The target is UPF0179 protein VNG_1401C from Halobacterium salinarum.

Target sequence: MPITLLGPRLADPGTEFVYHGPADDCEGCPYRQQCLNLTEGVRYEVTDVREGGQVLDCAVHDEGAVAVDVEPTTIPATVPSKGAYAGSKGKLAGPCPHTECPSHEFCEPAGASFDTEYQIAEIDGEPPHDHCALDRDLTLVEFAPAER

Starting minibinder: SLRYRMKMLFYYIARFLKKKSKHPEKIRAIYERYHKMLKKMSLEEFNRRKEEIYEQYIREMMEVMNQ

Every structure and outcome here is a computed prediction, not a laboratory measurement.

Problem: Do R15M and Y31R leave the starting design's binding intact?

Solution: No, they are predicted to impair it. These binder positions lie in helices 1 and 2, respectively. Neither design is placed reliably on the target, so contacts cannot explain the decline. The start remains the current lead.

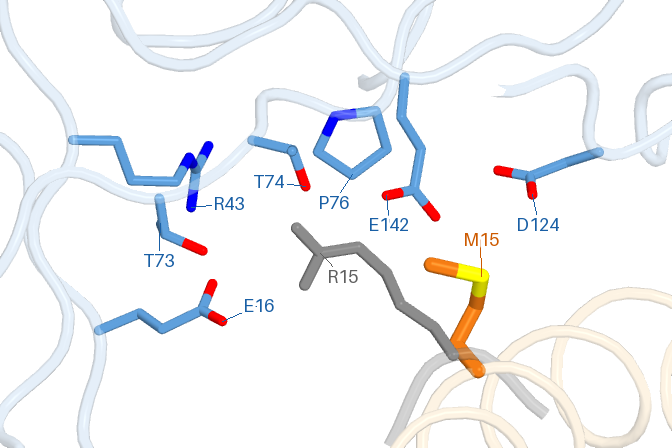
Binder R15M, with the old side chain gray, the new one orange, and target residues, including E16, T74 and E142, blue. Throughout, dashed lines are the polar contacts of just the one model drawn; only those that persist from model to model count as bonds in the text.

Problem: If the current lead acquires M8A and K18R, which way does binding move?

Solution: Slightly upward, the prediction suggests. The binder now settles into a defined position, with its helix 1 residue R18 forming a salt bridge to target D124 and its A8 grazing target P128. Either substitution could be responsible, and both are kept.

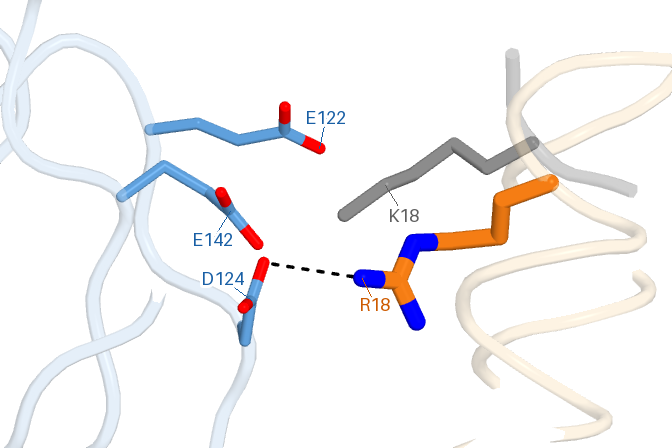
Binder K18R with target E122, D124 and E142.

Problem: True or false: A8Y and R28V cost the binder some binding.

Solution: True, predicted binding drops, and the pair is discarded. The binder's placement becomes uncertain again. Tyrosine may be too bulky beside target P128, and valine cannot reproduce the salt bridge from R28, in binder helix 2, to target E122.

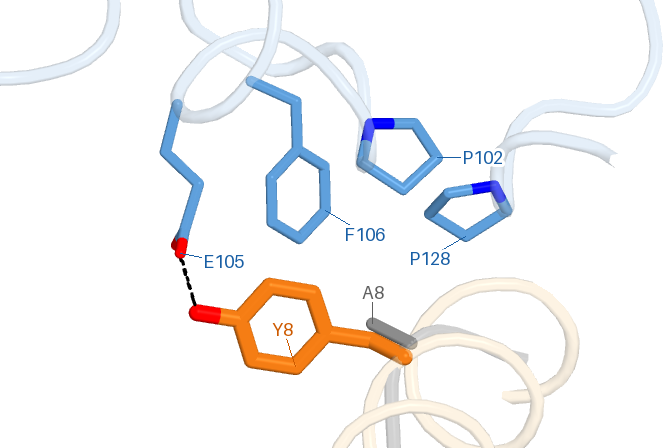
Binder A8Y with target P102, E105, F106 and P128.

Problem: What do Y11F and E32Y do to binding?

Solution: Nothing notable is predicted, so the current lead stays. Lacking the hydroxyl, binder F11 loses a hydrogen bond to target D124 but adds packing against P76. Binder Y32 rests on target G125 and E126, where glutamate made little contact. The extra packing may offset that lost bond and lost salt bridges to target D130 and E45.

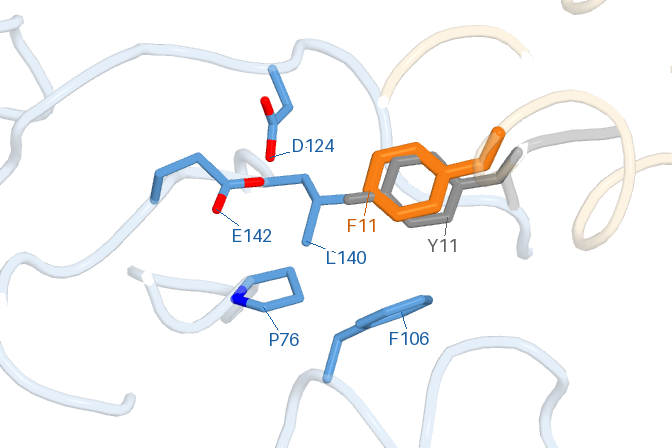
Binder Y11F with target P76, F106, D124 and L140.

Problem: Are H23N and M65A likely to strengthen binding?

Solution: No, they are predicted to be neutral and are not kept. Neither binder position, 23 in a loop or 65 in helix 3, consistently touches the target before or after, which probably explains the indifference.

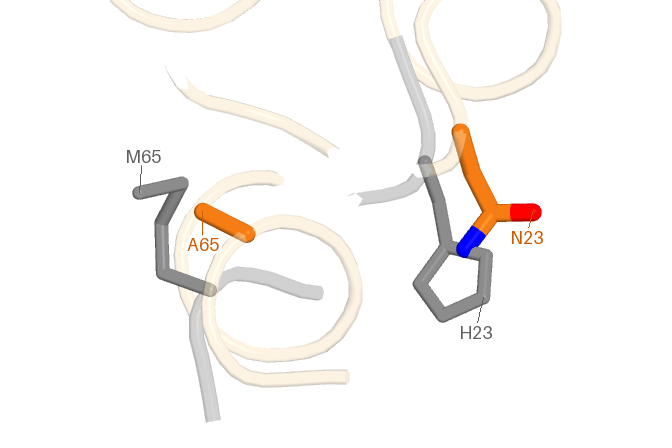
Binder H23N and M65A, with no target residue near enough to draw.

Problem: Do K20R and H35Q leave binding intact?

Solution: Yes, and predicted binding improves greatly, making this the current lead. In binder helix 1, R20 forms a salt bridge to target E45, where lysine had no lasting contact. In helix 2, Q35 gives up histidine's contacts with target E126 and P128, while binder Y4 and A8 settle against P128. Arginine's reach, a better seating of helix 1, or both may account for the gain.

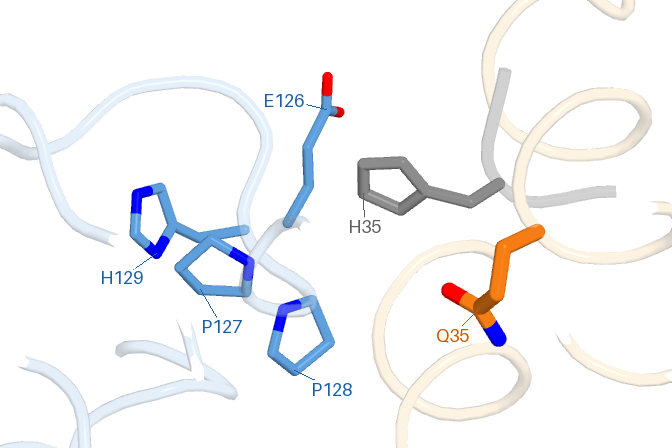
Binder H35Q with target E126, P127, P128 and H129.

Problem: Suppose the current lead takes on A8V and M37L: where does binding go?

Solution: Upward, according to the prediction, and both are carried forward. Binder V8 packs against target P102 as well as P128, and a small branched hydrophobic side chain plausibly suits those proline rings. Binder position 37, in helix 2, has no regular target contact either way, so valine is the likelier contributor, though it is not tested alone.

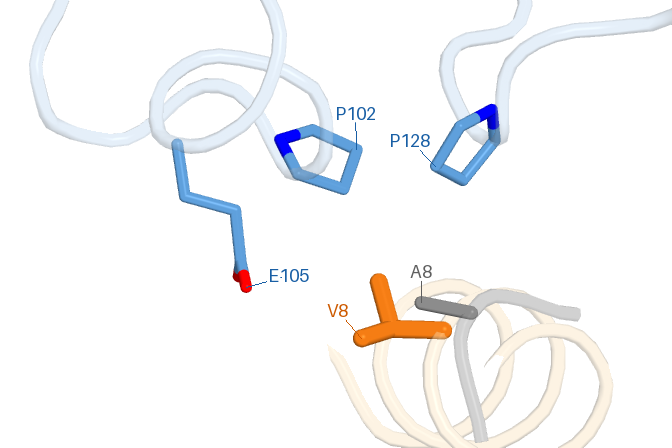
Binder A8V with target P102, E105 and P128.

Problem: True or false: E32Q with Q35H sacrifices some binding.

Solution: True, modelled binding declines, and neither is kept. Binder Q32 removes a negative charge near target E126 and shifts its backbone hydrogen bond from E126 to D124, while binder H35 regains contacts with target E126 and P128. These look helpful, so the cost may lie elsewhere: binder R3 loses its salt bridge to target D130, and binder R15 its hydrogen bonds to target T73 and T74.

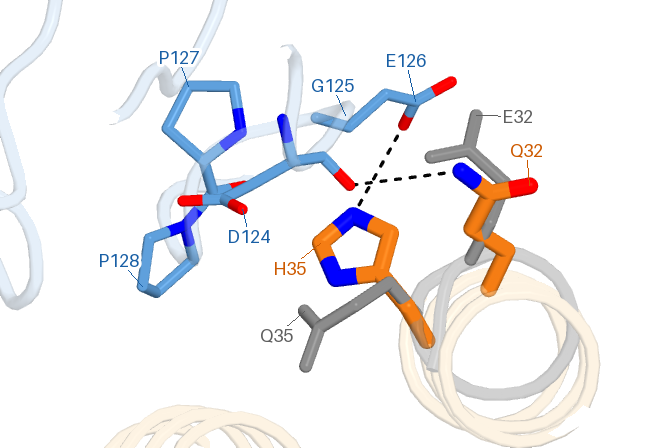
Binder Q35H and E32Q with target D124, E126 and P128.

Problem: What effect do V8A and Y11F have on binding?

Solution: They weaken predicted binding sharply, so the current lead stands. Binder A8 no longer reaches target P102 and only brushes P128. Binder F11 retains the ring's packing but loses a hydrogen bond to target E142. Since Y11F appears in an earlier neutral pair, losing valine may matter more.

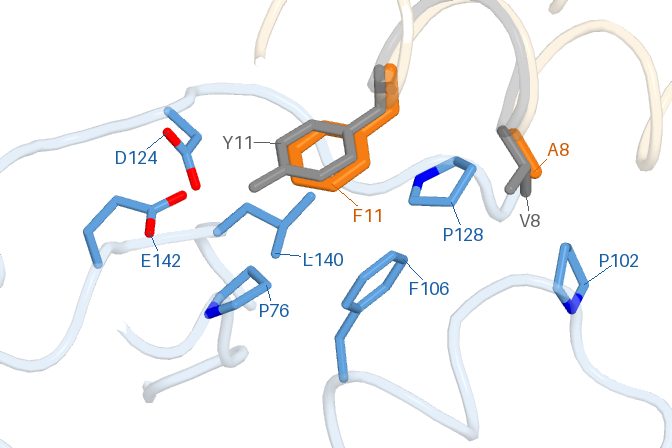
Binder Y11F and V8A with target P102, F106, P128 and E142.

Problem: Is combining V8M with K19S likely to strengthen binding?

Solution: No, much weaker binding is expected, and the pair is dropped. Binder M8 extends valine's contacts to target E105 and F106, but its length may crowd the site. In the same helix, S19 forfeits lysine's salt bridges to target E16 and E45 and its hydrogen bond to T73. Either could hurt.

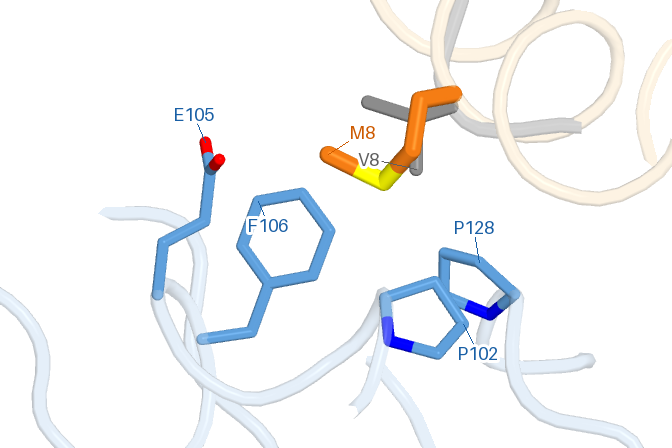
Binder V8M with target P102, E105, F106 and P128.

Problem: Does binding survive K19N and R28N?

Solution: Yes, predicted binding is essentially untouched, and the current lead is unchanged. Binder N19 loses the salt bridges to target E16 and E45, while binder N28 trades those to target E122 and D124 for a hydrogen bond to E122. A new bridge from binder R18 to target E122 may compensate. This tolerance points toward methionine as the previous design's main liability.

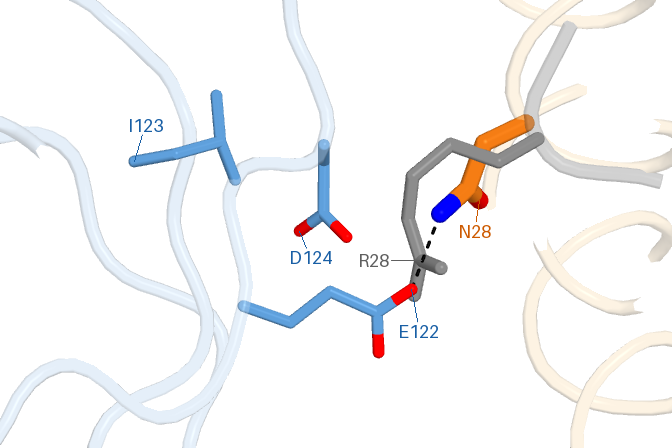
Binder R28N with target E122, I123 and D124.

Problem: If E32K and Q35K enter the current lead, which direction does binding take?

Solution: Steeply downward in the prediction, so both are rejected. Binder K32 loses glutamate's hydrogen bond to the target E126 backbone. Binder K35 gains a salt bridge to target E126 and packs against P127 and P128, but binder K7 loses hold of P128. Despite complementary charges, the lysines may disturb how helix 1 meets this target loop.

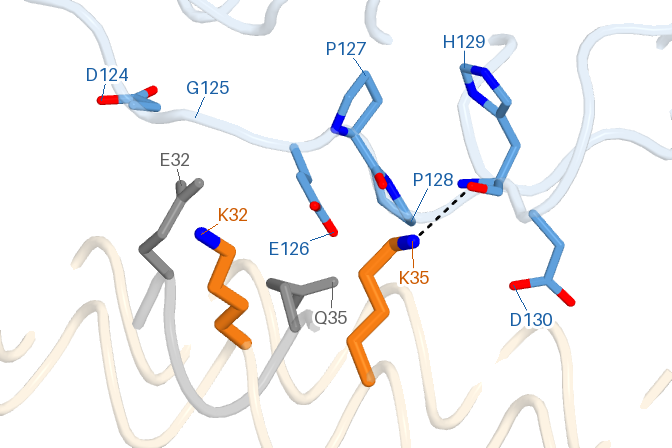
Binder Q35K and E32K with target E126, P127, P128 and H129.

Problem: True or false: K7I and L43D reduce binding.

Solution: False, predicted binding rises, and this becomes the current lead. In binder helix 1, I7 still packs against target P128, though lysine's backbone hydrogen bond there and salt bridge to target D130 disappear. A nonpolar side chain may suit the proline better. Binder position 43, in helix 3, makes no persistent target contact in either form, but an indirect contribution remains possible.

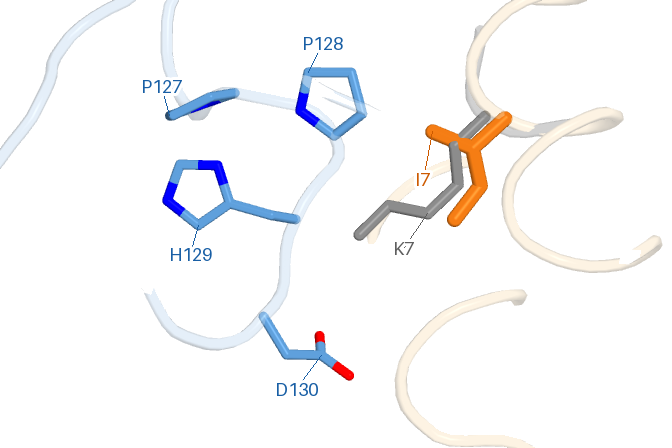
Binder K7I with target P127, P128, H129 and D130.

Problem: What happens to binding with V8M and Q35F?

Solution: It is predicted to weaken greatly, and neither is adopted. Binder M8 exchanges contact with target P102 for E105 and F106. Binder F35 lies against target E126 but cannot make glutamine's hydrogen bonds to the E126 and P127 backbone. Poor fit and lost polar contacts may both contribute.

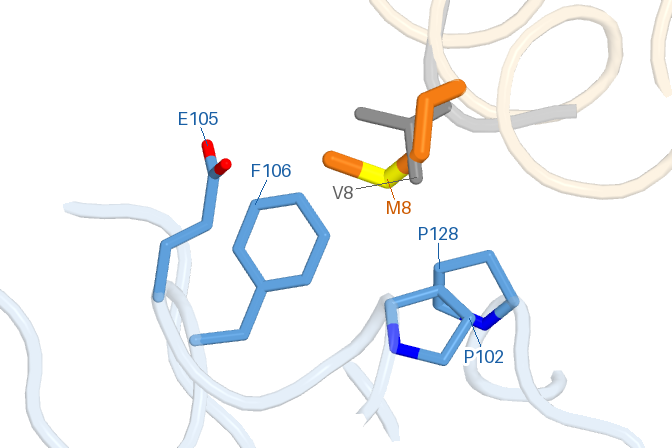
Binder V8M with target P102, E105, F106 and P128.

The best design overall carries K7I, M8V, K18R, K20R, H35Q, M37L and L43D, and is predicted to bind far better than the start.

Final sequence: SLRYRMIVLFYYIARFLRKRSKHPEKIRAIYERYQKLLKKMSDEEFNRRKEEIYEQYIREMMEVMNQ

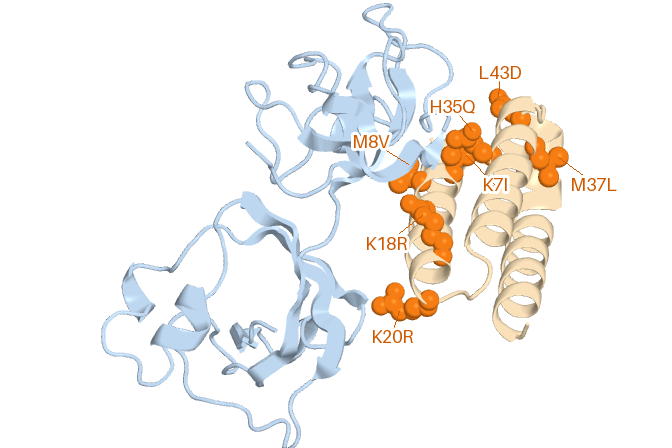
The final complex, with the target pale blue, the binder pale orange, and side chains that differ from the start as orange spheres.

Against this target, the predictions favor an interface carried mainly by binder helix 1. Its Y4, I7 and V8 provide hydrophobic packing around target P102 and P128. Its aromatic Y11 and Y12 meet target F106 while hydrogen bonding to nearby acidic residues. Positively charged binder R15, R18, K19, R20 and R28 complement target E16, E45, E122, D124 and E142, although binder positions 19 and 28 tolerate asparagine together. From helix 2, polar Q35 and K39 hydrogen bond to the backbone of the target loop around P127.

Because substitutions come in pairs, individual preferences remain inferences. Still, the predictions favor valine at binder position 8 over smaller alanine or larger methionine and tyrosine, and they argue against histidine, lysine or phenylalanine at binder position 35, even where these add contacts.